# Side-chain changes in a minibinder against a DUF3368 protein

The target is a DUF3368 domain-containing protein from Gammaproteobacteria, possibly a single domain of it: MIVICNSSPLIILSKVDSLEILKHLFQRVYLPTTVFQETVLQSHLIPQQEAILKAIADNFLVVIEPQTQLAFKRVLGPGEQGVIKLAVEKQADLLLIDDRKAQNEALEFGFKVLKTSGLLQRAESLGFLTSYPETKILLEQQGFYLPE

The starting design is a 65-residue minibinder: MSLEEEIERLKALYKRKKNYFSRAIKEAKSEEEAERLKEEEELLTRIFEEKIREREREREREREQ

Predicted starting complex, target first:
Amino acid sequence: MIVICNSSPLIILSKVDSLEILKHLFQRVYLPTTVFQETVLQSHLIPQQEAILKAIADNFLVVIEPQTQLAFKRVLGPGEQGVIKLAVEKQADLLLIDDRKAQNEALEFGFKVLKTSGLLQRAESLGFLTSYPETKILLEQQGFYLPE
Amino acid sequence: MSLEEEIERLKALYKRKKNYFSRAIKEAKSEEEAERLKEEEELLTRIFEEKIREREREREREREQ
């Protein structure tokens, strides 16, 4: 199973110290270089930077530079463009994307998509997350509301 | 955060990345895994260095103003 992750799911999982969910659910998840730039280099949040670097070194997040050139119908950020490019290159089975425009673009390319909320609910049902409702509350206490 | 502080933050993060990868490569379970980690580290190194140079160029432009 080939899974590619956009910036938003990484950021959210980092906020609740739950990046390991990706290891438990998928064993290995791929990041385009643009997602690495957005979540590590452009971030000022040291705990996020450290968690993602450690996950890469622990080999369940793998950074790859996309080589494919693609035209997009929608205006997408660099991370989202990288996710779809890499998905074409690797024939991805699942894309982890929260933004509606990026999801719609990915669906039109023929990829399956999953939001962070669905990811967390799946993790709870499989026993890798103790409580999705409590996780949602923790995010809301930080001022973050999961996209529905 | 000032440009100078961000450059120092990026350099510190680069050093931590180097340390994490050095350990991961040493502990790799096969030569294939070690080679993949080395290639991935080379990629990340290029990204870090370009970002640091970009910020250093931006700092130089601000000093000229």

The site is largely helical. The target offers nonpolar side chains at F36, V40, L41, L53 and I56, a strand at L61 to V63, and polar groups such as H44 and E50. The binder lays two helices across this surface. Every structure and binding effect here is computed rather than measured.

Each candidate is made from the parent sequence, meaning the best design so far, and compared with it. Changes are always in the binder.

## R9K and L43E

The binder's R9 hydrogen-bonds to the target backbone at L41 and S43, while its L43 rests on the target's T33, V63 and I64. In the predictions, R9K and L43E together seem strongly unfavorable to binding.

No reliable pose emerges. Lysine offers fewer hydrogen-bond donors, and glutamate puts charge on a mostly nonpolar patch, so either could be responsible.

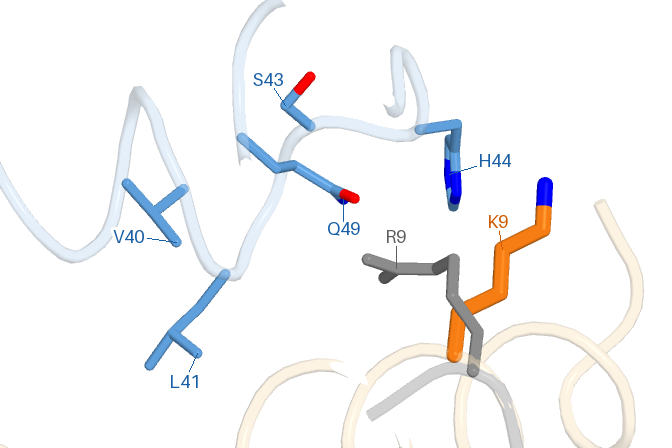
R9K laid onto the parent's pose near target L41, S43 and H44, with the old side chain gray, the new one orange and target residues blue. These views use one predicted model apiece and draw its polar contacts as dashes; a bond that most other predictions lack is treated as absent in the text.

## E6L

The binder's E6 only grazes the target's H44. The model's output for E6L is severely impaired binding.

The complex is no longer placed with confidence. This edge position may prefer a polar side chain, though so faint a contact explains little.

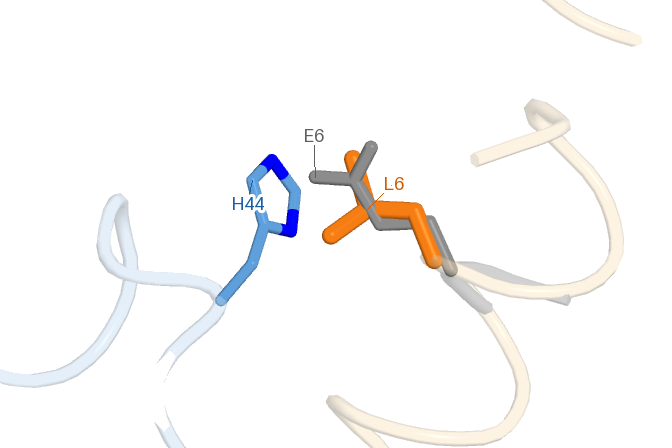
E6L laid onto the parent's pose beside target H44.

## K17Q and L44V

The binder's K17 lies against the target's L53, and its L44 against F36 and V63. With K17Q and L44V, predicted affinity decreases sharply.

Both new residues keep the same partners, so the contacts don't explain the drop. Valine is shorter and less suited to helices than leucine, but its effect cannot be separated from the lost charge.

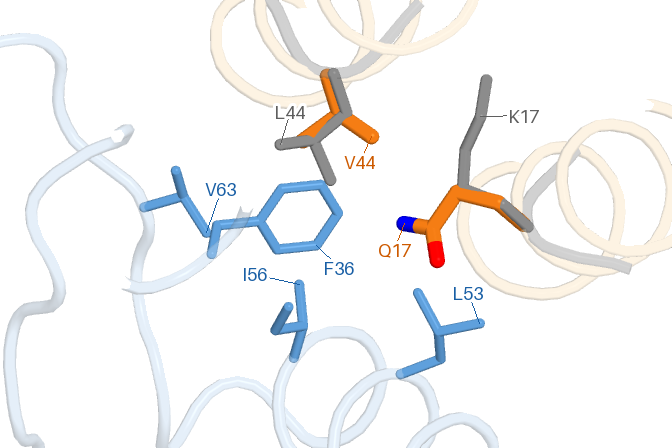
L44V and K17Q with target F36, L53, I56 and V63.

## L13V and Y20F

The binder's L13 nestles among the target's V40, Q49 and L53. Its Y20 touches target L53 and hydrogen-bonds to E50. The double variant looks like a much worse binder than the parent in the model.

V13 just brushes L53, F20 has no lasting contact, and the salt bridge from binder R16 to target E50 disappears. Shortening one side chain and removing the other's hydroxyl may jointly loosen the first helix.

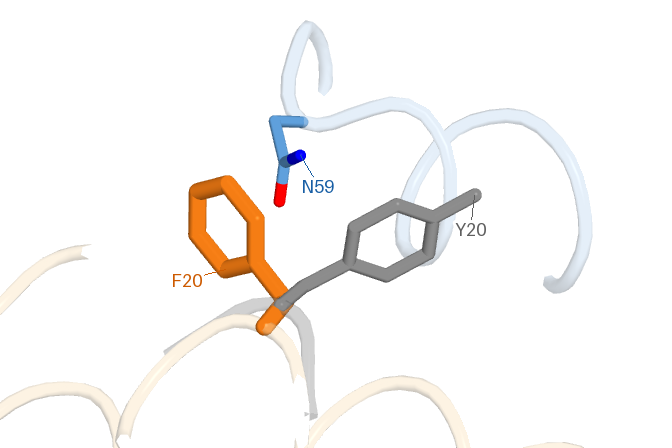
Y20F with target N59, the old binder laid onto the new pose.

## E6Q

Here the binder's E6, at the fringe of target H44, becomes a neutral amide of similar size. E6Q seems highly unfavorable to predicted binding in this parent.

The model cannot settle on a pose, and the slight original contact gives no clear reason.

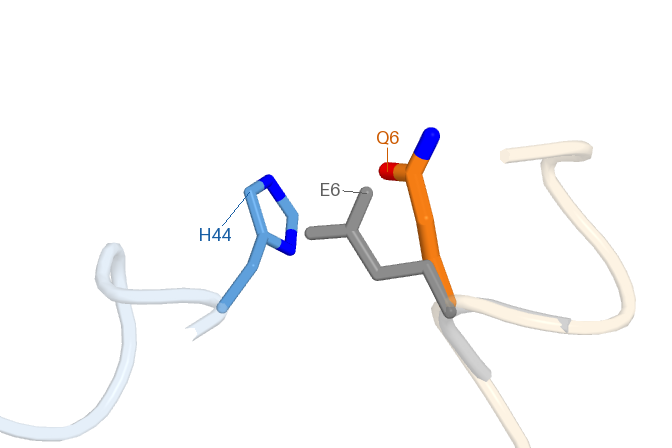
E6Q laid onto the parent's pose next to target H44.

## L37H

The binder's L37 makes only glancing contact with the target's N59. For L37H, the model reports greatly impaired binding.

The docking becomes uncertain. Leucine may help hold the binder's own helices together, something the target contacts would not reveal.

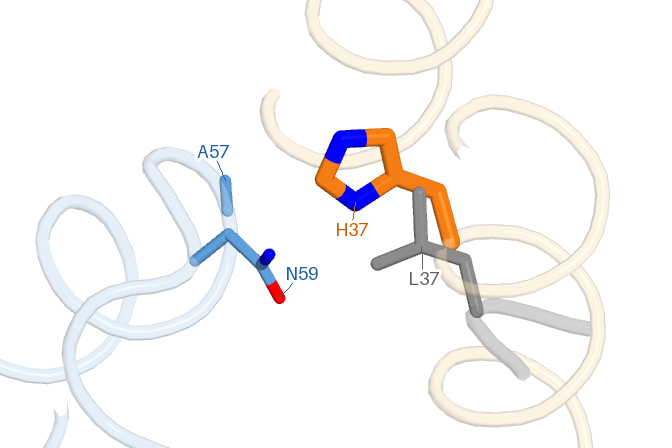
L37H near target A57 and N59.

## F21Y

The ring of binder F21 sits on the target's I56. As a result of F21Y, computed affinity falls steeply.

There is no dependable pose. The added hydroxyl may need room or a polar partner that this spot cannot supply.

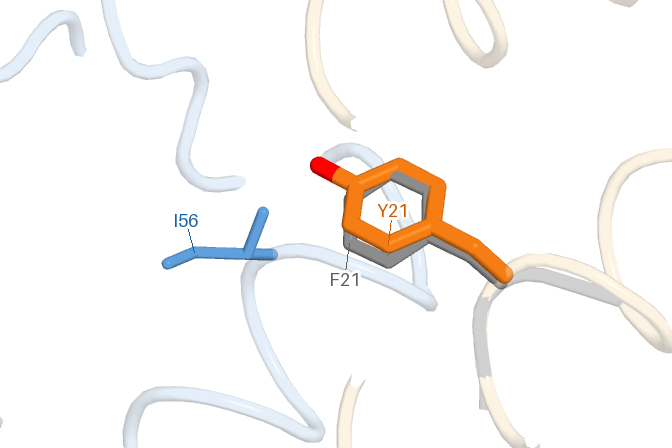
F21Y laid onto the parent's pose at target I56.

## K51Y

The binder's K51, on the second helix, leans on the target's L41. The K51Y variant is predicted to be a better binder than the parent.

Y51 covers L41 and also reaches Q42, plausibly because a broad ring suits an exposed leucine better than a flexible, charged chain. Binder R9 shifts its backbone hydrogen bonding from target L41 and S43 to H44, and binder Y20 loses its bond to target E50. K51Y joins the parent sequence.

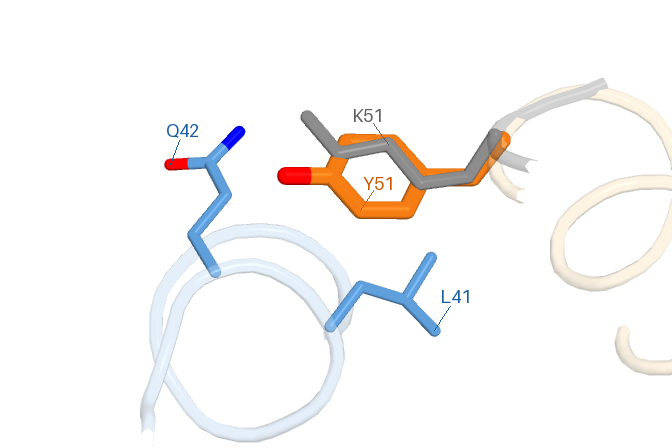
K51Y with target L41 and Q42.

## L13I

In the new parent, binder L13 contacts the target's Q49 and L53. Its isomer, introduced by L13I, seems very unfavorable to modelled binding.

No trustworthy pose remains. Isoleucine branches next to the backbone, as valine does, suggesting that leucine's shape matters as well as its hydrophobicity.

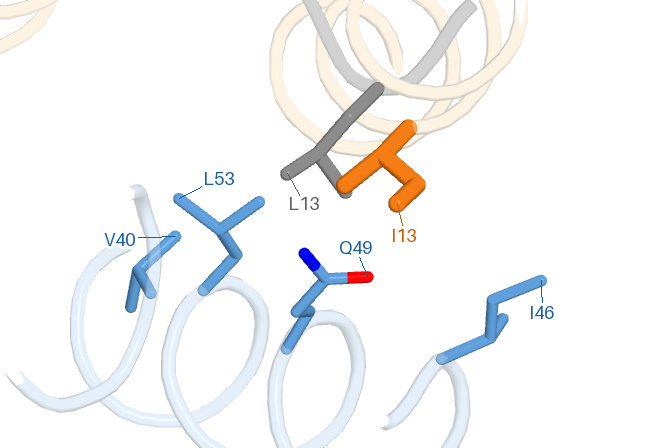
L13I laid onto the parent's pose among target V40, I46, Q49 and L53.

## L13Y

L13Y offers the target's Q49 and L53 an aromatic ring in place of that leucine. The model's verdict is heavily impaired binding.

The binder finds no convincing placement. Tyrosine is probably too bulky for a space that leucine fits closely.

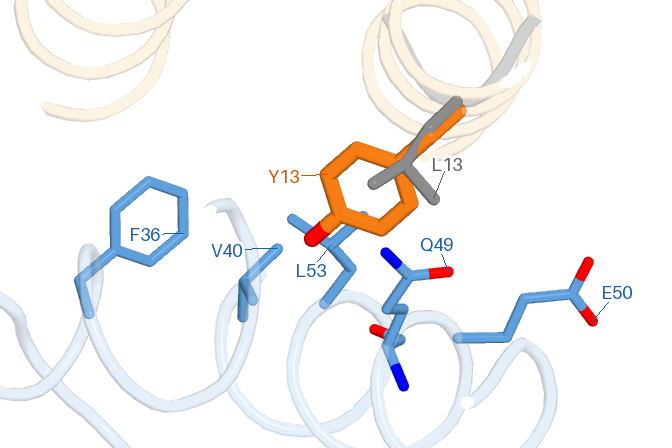
L13Y laid onto the parent's pose near target V40, Q49, E50 and L53.

## E6Q and F21A

Binder E6 now rests against the target's H44, and binder F21 against I56 and A57. With E6Q and F21A, predicted affinity increases.

Q6 stays on H44, while A21 makes no persistent contact. Binder Y20 packs against target E50 and regains its hydrogen bond, binder L44 reaches target I56, and binder R9 loses its bond to target H44.

Removing the ring may let neighboring side chains settle closer. Neither change can take sole credit, however: F21A is not tried alone, and E6Q fared poorly in the earlier parent. Both are carried forward.

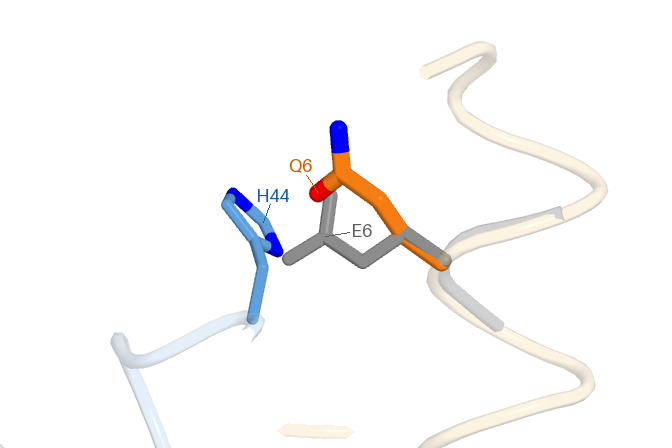
E6Q beside target H44.

## M1R and L13Y

The binder's terminal M1 touches the target's H44, and its L13 still meets Q49 and L53. The M1R and L13Y variant looks far worse than the parent in the predictions.

Its pose is unresolved. L13Y did similar harm alone in the previous parent, so this says little about arginine at the terminus.

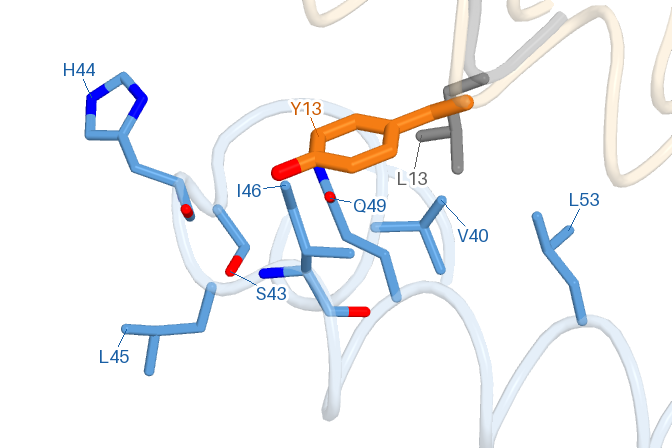
L13Y laid onto the parent's pose near target V40, H44, Q49 and L53.

## R9M and F48Y

Binder R9 now only skims the target's H44, whereas binder F48 presses on F36 and L41. Together, R9M and F48Y seem strongly unfavorable to computed binding.

The model gives no firm arrangement. A hydroxyl could be costly on this nonpolar patch, but the loss of arginine may also matter.

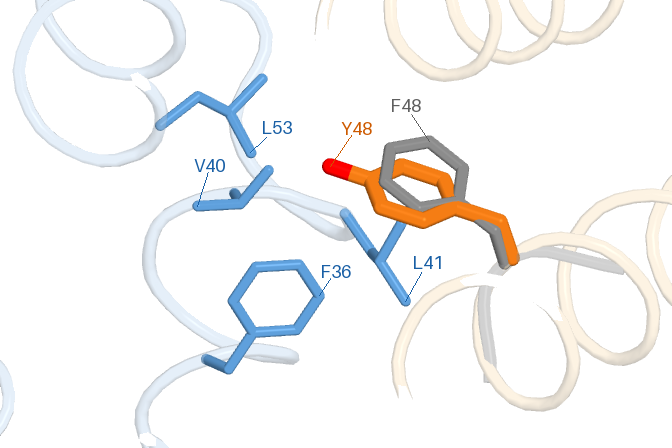
F48Y laid onto the parent's pose among target F36, V40, L41 and L53.

## I47L

The binder's I47 lies across the target's T33, F36 and Q37. For I47L, the model shows essentially unaltered binding.

L47 keeps T33 and F36 but lets go of Q37. Either branching pattern apparently covers enough of this patch, and the parent retains isoleucine.

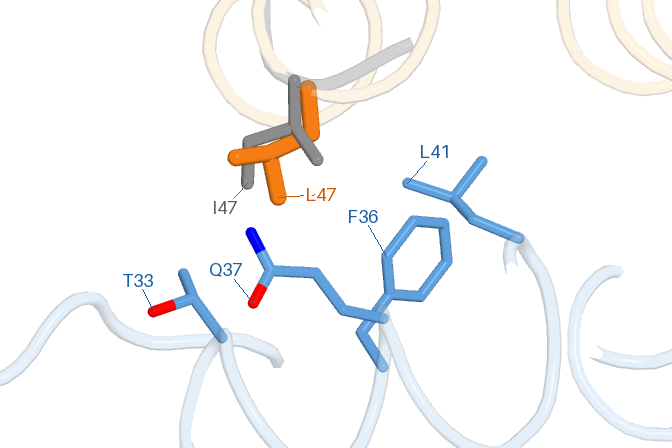
I47L with target T33, F36, Q37 and L41.

## A21L and E33D

Binder A21 has no regular partner on the target, and binder E33 is just within reach of target N59. After A21L and E33D, expected affinity drops substantially.

No credible pose is found. Leucine may crowd position 21 again, or aspartate may weaken the second helix.

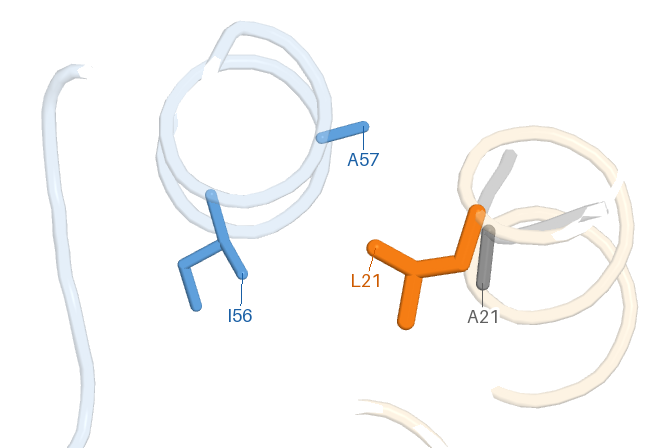
A21L laid onto the parent's pose near target I56 and A57.

## E40Q

The binder's E40 touches the target's I56 and hydrogen-bonds to the backbone of V63. The E40Q variant looks neither better nor worse than the parent in the model.

Q40 keeps the hydrogen bond and packs against V62 and V63 instead of I56. Binder R36, L43 and I47 lose their packing on target V62, E65 and Q37, respectively. The backbone bond apparently needs no negative charge. The parent keeps glutamate.

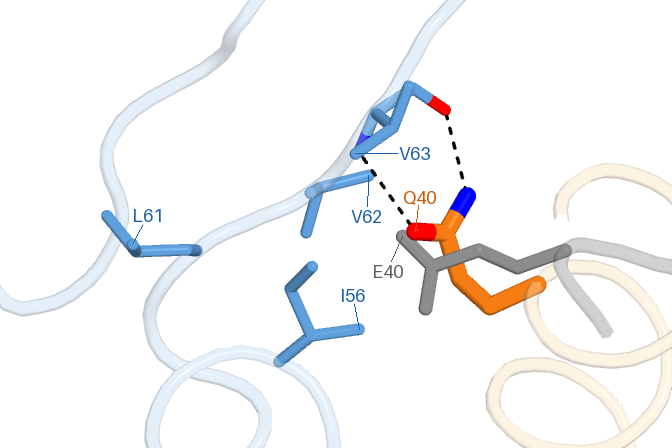
E40Q with target I56, L61, V62 and V63.

## The resulting design

The best design overall carries E6Q, F21A and K51Y: MSLEEQIERLKALYKRKKNYASRAIKEAKSEEEAERLKEEEELLTRIFEEYIREREREREREREQ

It is predicted to bind far better than the starting design, with a confidently modelled interface.

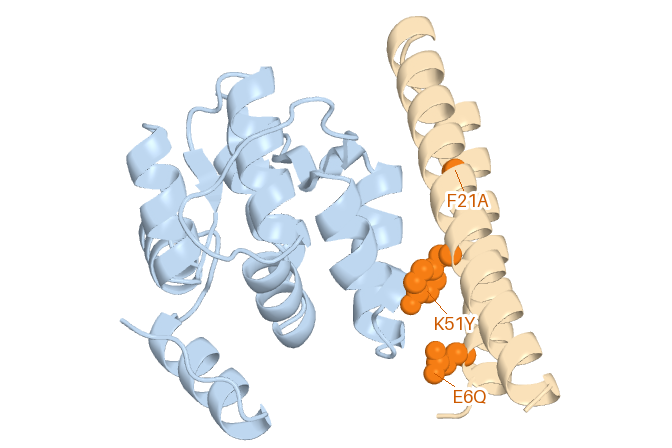
The whole final complex, with the target pale blue, the binder pale orange and side chains that differ from the start as orange spheres.

## What this target wants from a binder

The predictions favor nonpolar coverage of the target's F36, L41, I56 and V63, supplied by the binder's L10, L43, L44, I47 and F48. Leucine serves about equally well at 47, and tyrosine is preferred to lysine at 51, beside target L41 and Q42. Against target Q49 and L53, binder position 13 favors leucine over the other shapes tried.

Polar contacts surround this core. Binder R16 and Y20 engage target E50, binder R46 forms a salt bridge with target E65, and either glutamate or glutamine at binder position 40 bonds to the backbone of target V63. Alanine at 21 is favored in combination with glutamine at 6, in a binder that already carries Y51.

The predictions argue against isoleucine or tyrosine at binder position 13, tyrosine at 21, histidine at 37 and leucine at 6. Charge at 43, a shorter side chain at 44 and a hydroxyl at 48 also look risky, though each is tested only alongside another change.